The target is ParE, a plasmid stabilization system protein from bacteria of the Telluria group. The site is a largely helical surface that mixes small and nonpolar side chains with charged ones.

Target sequence: MRLLISRRAACDLDEIAGYIARHNLQRAASFVVELRQQCQALTRMPLAFRARSDVFPGLRICSYQRYLILYRAEGGAVHVLRIAHSARDLRALLQ

The starting design is a minibinder of 87 residues: NKKKQLRMHILFVLLVAGPGSGFNFLSSKLGDFDEDEYEDIKKKAKKNSKKDIEEVFKKLDKIADKLEELGLEDEFLELFIKAIESQ

Folding the sequences together gives this model.
């Protein structure tokens, strides 16, 4: 399957990495690498993670550390919609 | 605030997504971004002192300013997205 990263998810990742980078640039860079690797892994096992269709049709959630990758698997692609801290309100993120 | 978001896209492309694509884009489009500037950013990013972090952010913000002045921020965002999407 293909991986498609939304512009909003790219901005989400930038905001998270920027928060980390205020104290550790190497950790910010490695976190982005780790997030990319996790997103690529979704294309191999797109249905492996928790379904939350009650929040948004076709939504699935992959946890990585304290962050959630919000995605849908459809049309031969994994669509990453948002990346957010696990304390964030999922419904607010997807409006 | 767009400058701060673009800052981390530049850092990732330079440090992580492969030294060729980010460096080639910036050096060809900006003209004054060269291997010495690239190596200086890498060196400071590895040291992680508060002073080095601030210096890297200032350098990244200057690059972001130039990209905005040239209307290239969307093209660079697409480069960042492609770097994440491809392996």
């Amino acid at each position: 399957m293909r991986l498609l990263i939304s512009r909003r998810a790219a901005c989400d990742l930038d905001e998270i990495a920027g928060y980390i980078a205020r104290h550790n640039l190497q950790r910010a860079a490695s976190f982005v690498v780790e997030l990319r690797q996790q997103c690529q892994a979704l294309t191999r096992m797109p249905l492996a993670f928790r379904a939350r269709s009650d929040v948004f049709p076709g939504l699935r959630i992959c946890s990585y550390q304290r962050y959630l990758i919000l995605y849908r698997a459809e049309g031969g692609a994994v669509h990453v919609l948002r990346i957010a801290h696990s304390a964030r309100d999922l419904r607010a993120l997807l409006q | 605030n767009k400058k701060k978001q673009l800052r981390m896209h530049i850092l990732f492309v330079l440090l992580v997504a492969g030294p060729g694509s980010g460096f080639n884009f910036l050096s060809s489009k900006l003209g004054d971004f060269d291997e010495d500037e690239y190596e200086d950013i890498k060196k400071k990013a590895k040291k992680n002192s508060k002073k080095d972090i601030e210096e890297v952010f200032k350098k990244l913000d200057k690059i972001a300013d130039k990209l905005e002045e040239l209307g290239l921020e969307d093209e660079f965002l697409e480069l960042f997205i492609k770097a994440i999407e491809s392996q």

Its first helix lies along the target from Asp14 to Val33, its third and fourth helices gather around target Leu25, and its fifth reaches target Arg7 and Arg36. Every structure here, and every gain, loss or lack of change, is a computed estimate and not a measurement. Each candidate mutates the parent sequence, the best binder so far, and is compared with it.

The first candidate is Gln5→Asn/Val56→Ser/Glu78→Tyr/Phe80→Ile. Gln5 grazes target Asp14, Val56 rests on target Leu25, Glu78 forms a salt bridge with target Arg7, and Phe80 meets target Ala10. By the model, this candidate is far less likely to bind, and it has no reliable placement. Giving up a charge pair and nonpolar bulk together may be the cause.

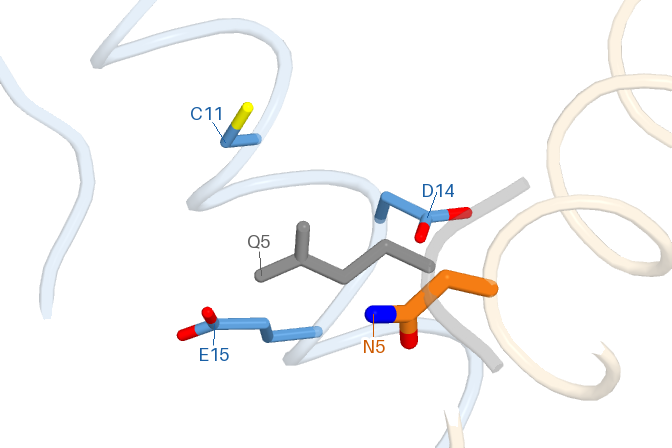
Gln5→Asn beside target Cys11, Asp14 and Glu15, with the old side chain gray, the new one orange and the target's residues blue. These views use one predicted model apiece and draw its polar contacts as dashes; only those that persist from model to model count as bonds in the text.

Next comes Gln5→Ser/Phe57→Gln/Ile81→Leu/Ile84→Leu. Gln5 again only grazes the target, while Phe57 covers target Ala21 and Leu25, Ile81 meets target Arg7 and Ala10, and Ile84 touches target Ile5, Arg36 and Gln40. Predicted affinity rises, and this becomes the parent sequence. The binder shifts: Ser5 hydrogen-bonds to target Asp14, Leu84 lies against target Val32 and Arg36, and Gln57 and Leu81 make little contact. Binder Leu11 and Phe12 gain target Leu25 and Val33, respectively. A better-seated first helix may explain the gain, though no single mutation can be credited.

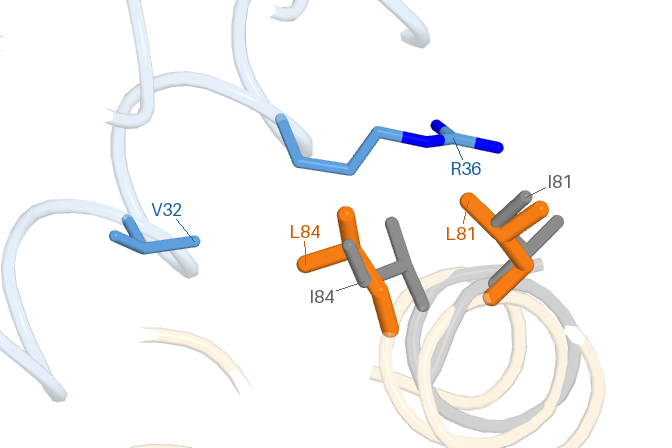
Ile84→Leu and Ile81→Leu with target Val32 and Arg36, the old binder laid onto the new pose.

In Met8→Gln/Ala45→Leu/Ile53→Phe/Gln57→Glu, Met8 starts out over target Ala17, Gly18 and Ala21. The other three surround target Leu25, with Gln57 hardly reaching it. The candidate ranks far lower and finds no dependable pose. A polar amide probably suits the alanine patch poorly, and larger side chains may crowd Leu25.

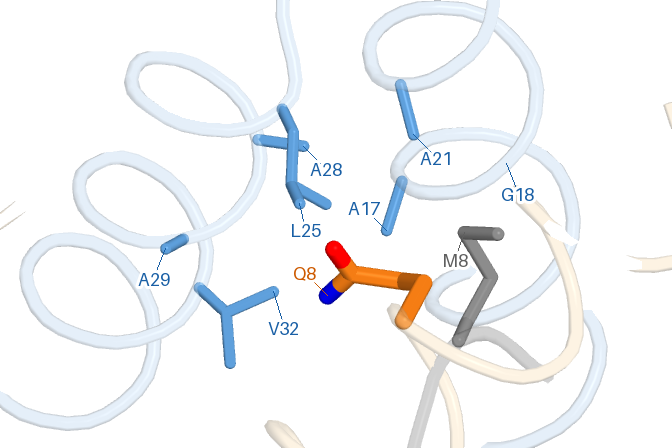
Met8→Gln among target Ala17, Gly18, Ala21, Leu25, Ala28, Ala29 and Val32.

Leu11→Phe/Lys46→Ser/Gln57→Trp/Glu85→Pro changes Leu11, which sits against target Leu25, and three residues that only skim the target. The set is predicted to impair binding severely, leaving the binder's position uncertain. Two new rings near Leu25 may not fit, and proline can disrupt a helix.

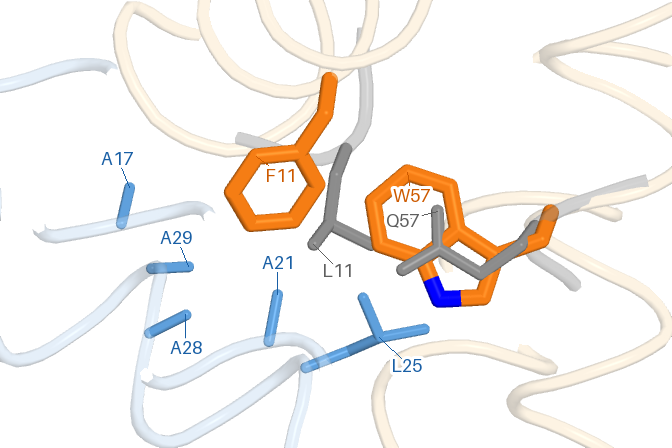
Leu11→Phe and Gln57→Trp near target Ala17, Ala21, Leu25, Ala28 and Ala29.

Lys4→Glu/Glu85→Lys reverses two charges. Lys4 has no lasting contact with the target, and Glu85 just brushes target Arg36. The pair comes out ahead in the prediction and is carried forward. Glu4 lightly touches target Asp14, Glu15, Gly18 and Tyr19, while Lys85 still brushes Arg36. These faint contacts do not explain the improvement.

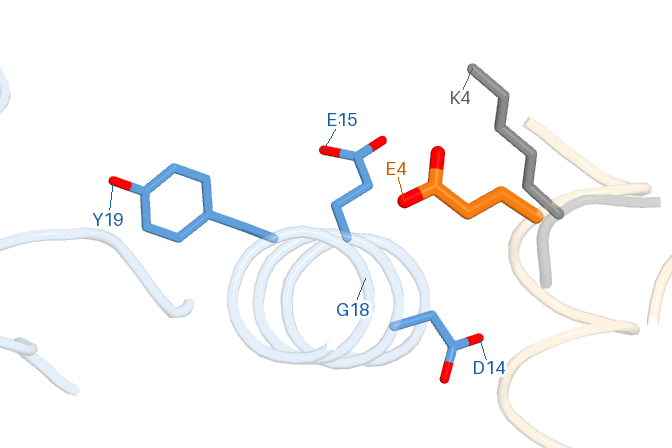
Lys4→Glu near target Asp14, Glu15, Gly18 and Tyr19.

His9→Ser replaces a first-helix residue that both hydrogen-bonds to target Asp14 and presses against it. Predicted affinity falls sharply. Ser9 keeps a hydrogen bond but loses the packing, which suggests that the histidine ring contributes surface contact that a small hydroxyl cannot supply.

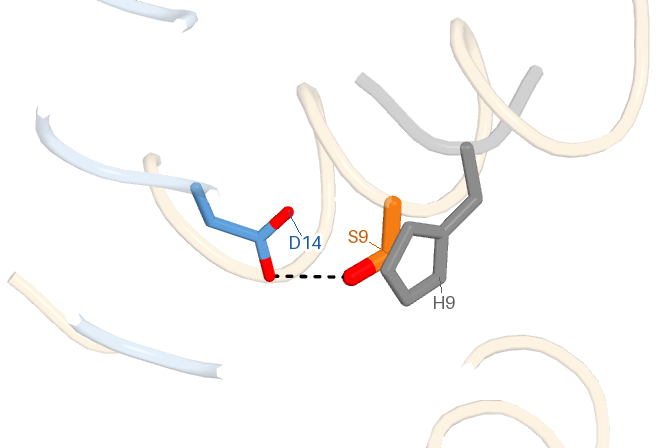
His9→Ser at target Asp14.

The next candidate is Glu4→Leu/Leu11→Val/Phe12→Leu/Lys85→Met. Glu4 and Lys85 are peripheral, Leu11 meets target Leu25, and Phe12 spans target Ala29, Val32 and Val33. It comes out far behind in the prediction. The binder moves, bringing Leu4 to target Arg22 and Met85 to target Arg7. Val11 keeps Leu25, but Leu12 misses Val33, and binder Ser5 lets go of target Asp14. Shrinking two central side chains may unseat the first helix.

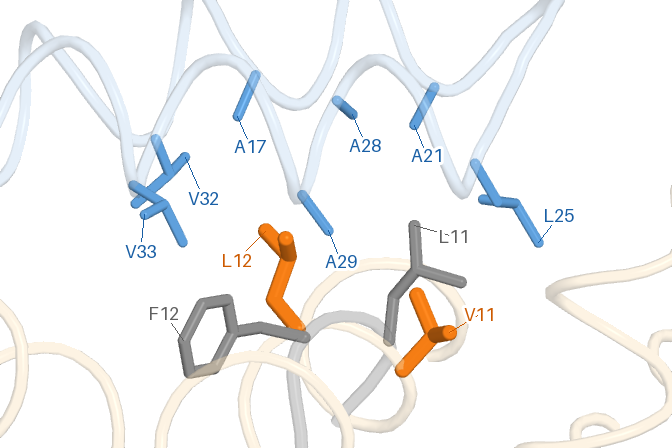
Phe12→Leu and Leu11→Val facing target Ala21, Leu25, Ala29, Val32 and Val33.

Phe12→Trp/Asn48→Asp/Val56→Ile/Leu84→Ile alters Phe12 on that same patch, along with Asn48, a loop residue hydrogen-bonded to the backbone of target His23 and Leu25. Val56 touches target Leu25, and Leu84 touches target Val32 and Arg36. The model finds binding much less likely and gives no trustworthy pose. Tryptophan may be too large, and aspartate lacks asparagine's hydrogen-bond donor, but their effects cannot be separated.

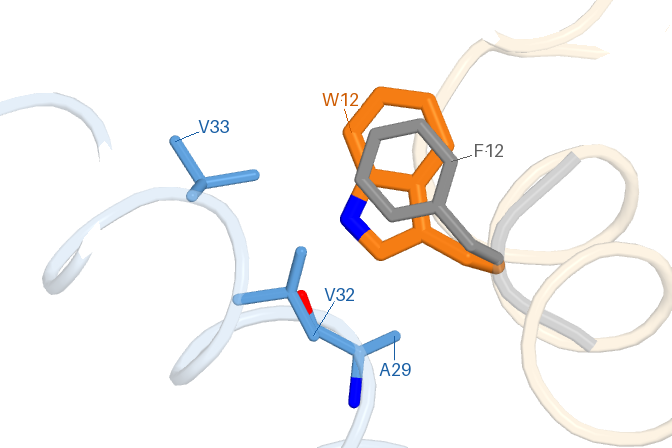
Phe12→Trp by target Ala29, Val32 and Val33, the variant laid onto the earlier design's pose.

Ile53→Trp enlarges a fourth-helix residue nestled against target Arg22, His23 and Leu25. It ranks far lower. Trp53 instead lies against target Gln26 and hydrogen-bonds to it, while the binder shifts and its Ser5 loses target Asp14. The indole apparently cannot occupy the isoleucine's place, and its new bond does not compensate.

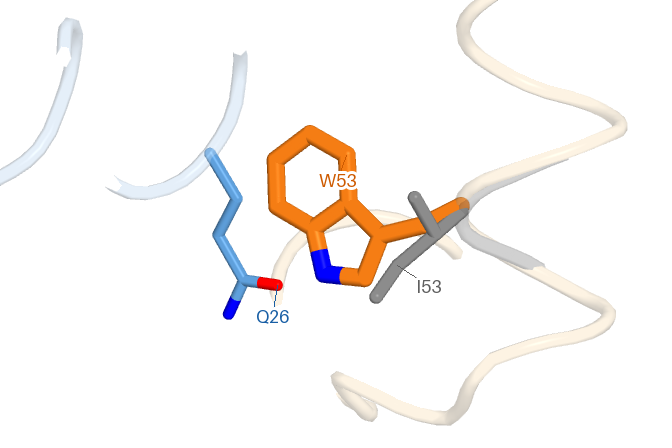
Ile53→Trp with target Gln26, the old binder laid onto the new pose.

Phe12→Tyr adds a hydroxyl to the ring covering target Ala29, Val32 and Val33. This is predicted to impair binding greatly. Tyr12 retains only Val33, and binder Gln87 loses its backbone hydrogen bond to target Gln37. The nonpolar patch probably offers the hydroxyl no partner, so the ring sits less snugly.

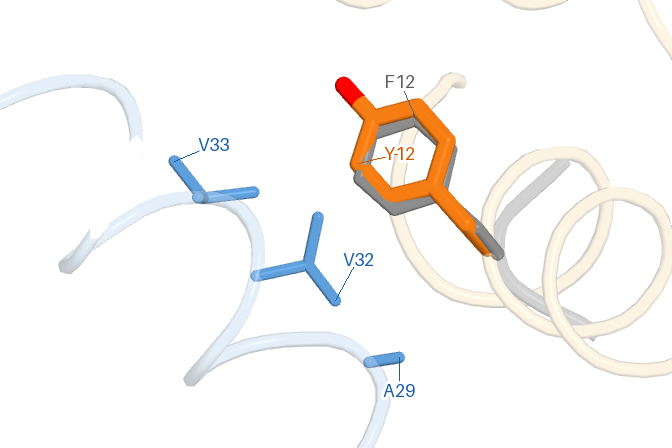
Phe12→Tyr against target Ala29, Val32 and Val33.

Ile53→Leu moves the branch point of the side chain touching target Arg22, His23 and Leu25. Predicted affinity drops steeply. Leu53 keeps His23 and Leu25 but loses Arg22, while binder Lys46 gains target Gln26. With the tryptophan result, this suggests a need for isoleucine's particular shape, although the contact changes are modest for so large a fall.

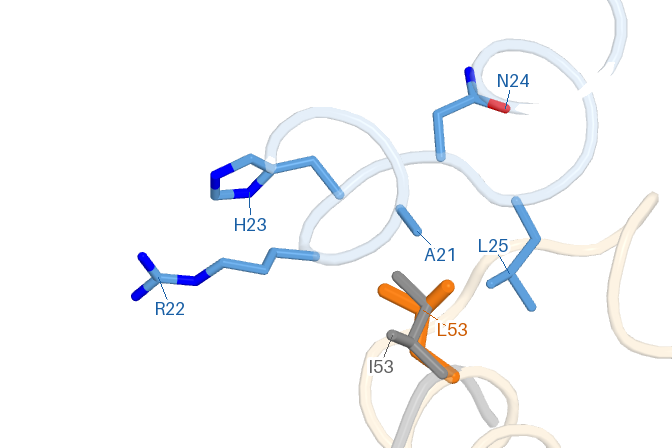
Ile53→Leu beside the target stretch from Ala21 to Leu25.

In Ser5→Met/Leu15→Lys/Gln57→Leu/Leu84→Gln, Ser5 is the hydrogen-bond partner of target Asp14, and Leu15 lies across target Leu25, Gln26 and Ala29. Gln57 skims target Ala21 and Leu25, and Leu84 meets target Val32 and Arg36. The candidate falls far behind in the prediction, with no settled placement. Removing the hydroxyl and putting polar groups on nonpolar contacts could both contribute.

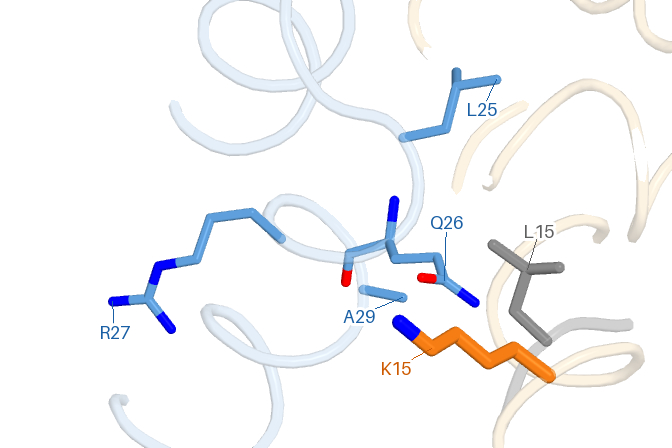
Leu15→Lys near target Leu25, Gln26, Arg27 and Ala29, the variant laid onto the earlier design's pose.

Glu4→Ile/Lys85→Glu revisits the residues that brush the target around Asp14 and at Arg36, respectively. The ranking is essentially unchanged, and the parent sequence stays. Both new side chains remain marginal to the interface. Since Glu85 returns without evident cost, the earlier gain may owe more to removing Lys4 than to adding either charge.

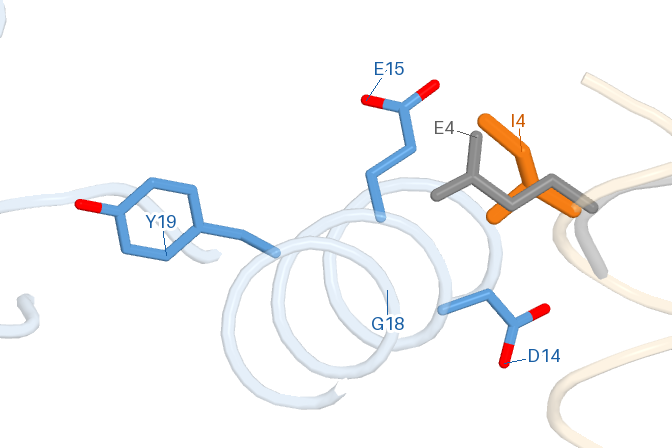
Glu4→Ile near target Asp14, Glu15, Gly18 and Tyr19.

Asn1→Tyr/His9→Arg/Lys46→Arg/Leu84→Glu changes His9 at target Asp14 and Leu84 at target Val32 and Arg36. Asn1 makes no steady contact, and Lys46 grazes target Gln26. By the model, the candidate is less likely to bind. Arg9 forms a salt bridge with Asp14 and Glu84 forms one with Arg36, but both Glu84 and binder Phe12 are off Val32. Charge pairs exposed to water may not repay the lost packing.

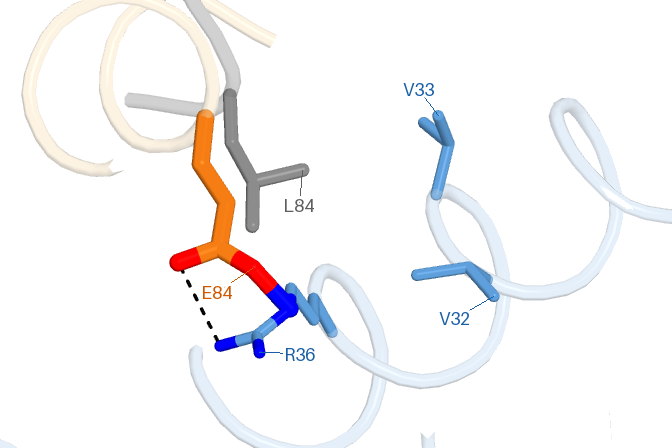
Leu84→Glu with target Val32, Val33 and Arg36.

Glu4→Asp/Phe12→Tyr/Lys46→Arg/Asn48→Ser combines changes at the peripheral Glu4 and Lys46 with changes at Phe12, on the target's valine patch, and Asn48, on the target backbone around Asn24. It ranks far lower and has no convincing pose. Tyr12 was very costly alone and could account for this, so little can be inferred about the others.

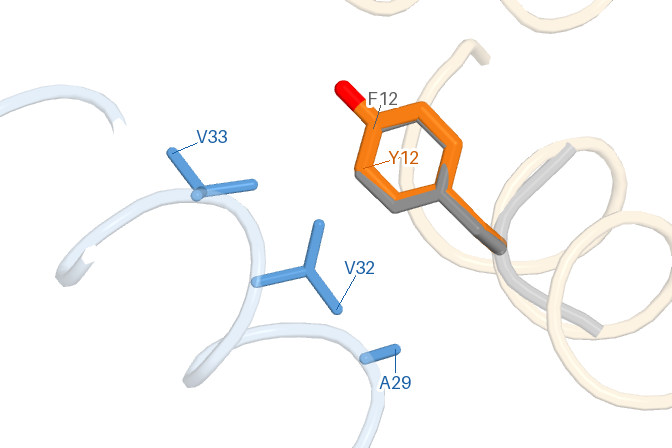
Phe12→Tyr, as part of this combination, by target Ala29, Val32 and Val33.

Met8→Phe puts a ring in place of the flexible chain over target Ala17, Gly18 and Ala21. It is predicted to improve binding and joins the parent sequence. Phe8 keeps Ala17 and reaches target Ala28, Ala29 and Val32, while binder Leu15 and Val16 give up Ala29. The small alanines probably leave room for a flat, rigid side chain to bridge the two target helices.

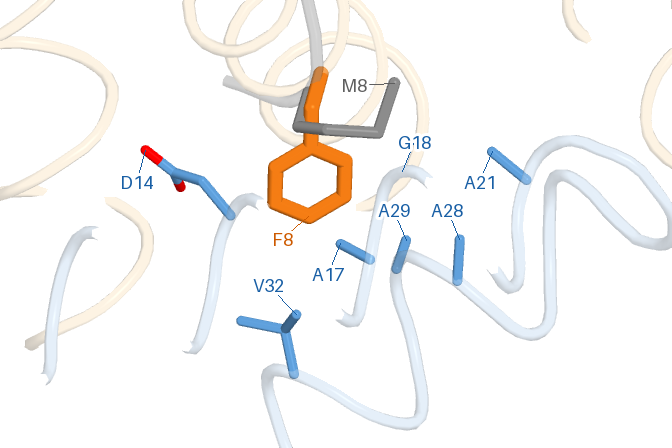
Met8→Phe among target Ala17, Gly18, Ala21, Ala28, Ala29 and Val32.

Gln87→Arg changes the binder's C-terminal residue, which touches target Val33 and hydrogen-bonds through its backbone to target Gln37. Predicted affinity holds about level, and the mutation is not kept. Arg87 preserves both interactions, presumably because neither depends on the tip of the side chain.

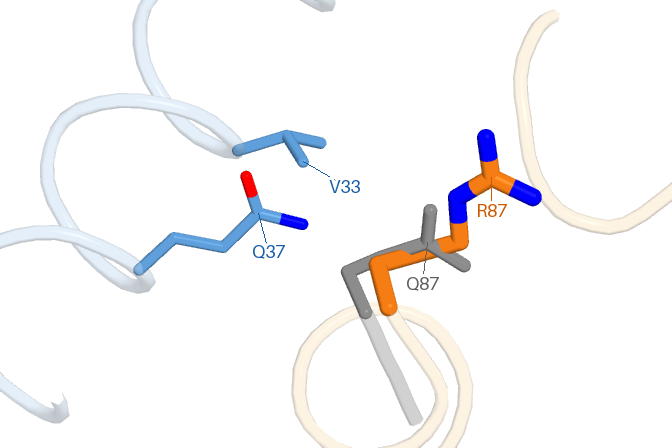
Gln87→Arg beside target Val33 and Gln37.

Ala45→Ile adds bulk where the third helix meets target Leu25. The candidate ranks about even with the parent sequence, which is retained. Ile45 also reaches target Gln26, but binder Asn48 stops packing on target Asn24, so the gain and loss may cancel.

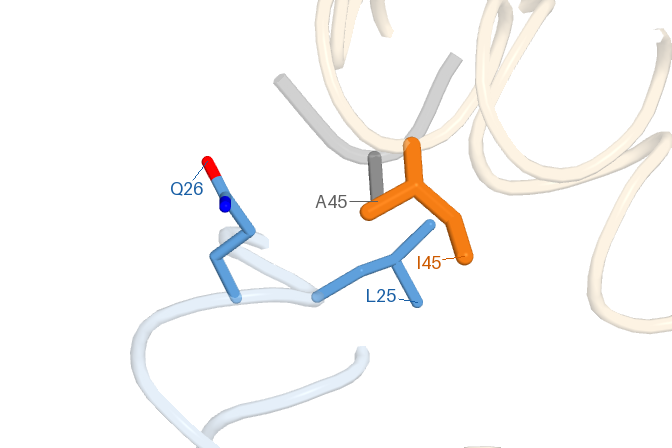
Ala45→Ile with target Leu25 and Gln26.

The best design overall carries Lys4→Glu/Gln5→Ser/Met8→Phe/Phe57→Gln/Ile81→Leu/Ile84→Leu/Glu85→Lys. It ranks far above the start, and its modelled interface is confident.

Its sequence is: NKKESLRFHILFVLLVAGPGSGFNFLSSKLGDFDEDEYEDIKKKAKKNSKKDIEEVQKKLDKIADKLEELGLEDEFLELFLKALKSQ

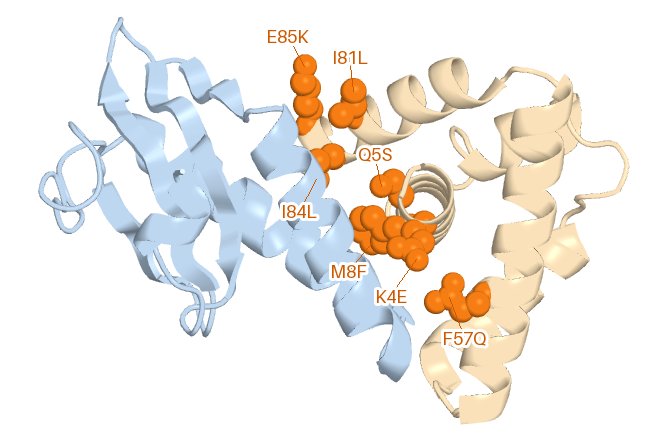
The whole final complex, with the target pale blue, the binder pale orange and the side chains that differ from the start as orange spheres.

The predictions favor a binder whose first helix covers the target's nonpolar surface with phenylalanines: Phe8 over target Ala17, Ala28, Ala29 and Val32, and Phe12 over target Ala29, Val32 and Val33. Target Asp14 is best served by binder Ser5 and His9, which pack against it as well as hydrogen-bonding. Around target Leu25, the favored arrangement has binder Leu11, Ala45, Ile53 and Val56, with Asn48 bonding to target Asn24 and the neighboring backbone. Binder Leu15 on target Gln26, Leu84 on target Arg36 and Gln87 at target Val33 and Gln37 complete the interface.

The clearest changes to avoid are serine at binder position 9, tyrosine at 12, and leucine or tryptophan at 53. Trading packing for salt bridges also looks unfavorable, though that evidence comes from combined mutations. Binder positions 4, 45, 85 and 87 allow some variation, with lysine at 4 probably best left out. Throughout, the predictions reward a close fit to the target's alanines, valines and Leu25 more than added bulk or charge.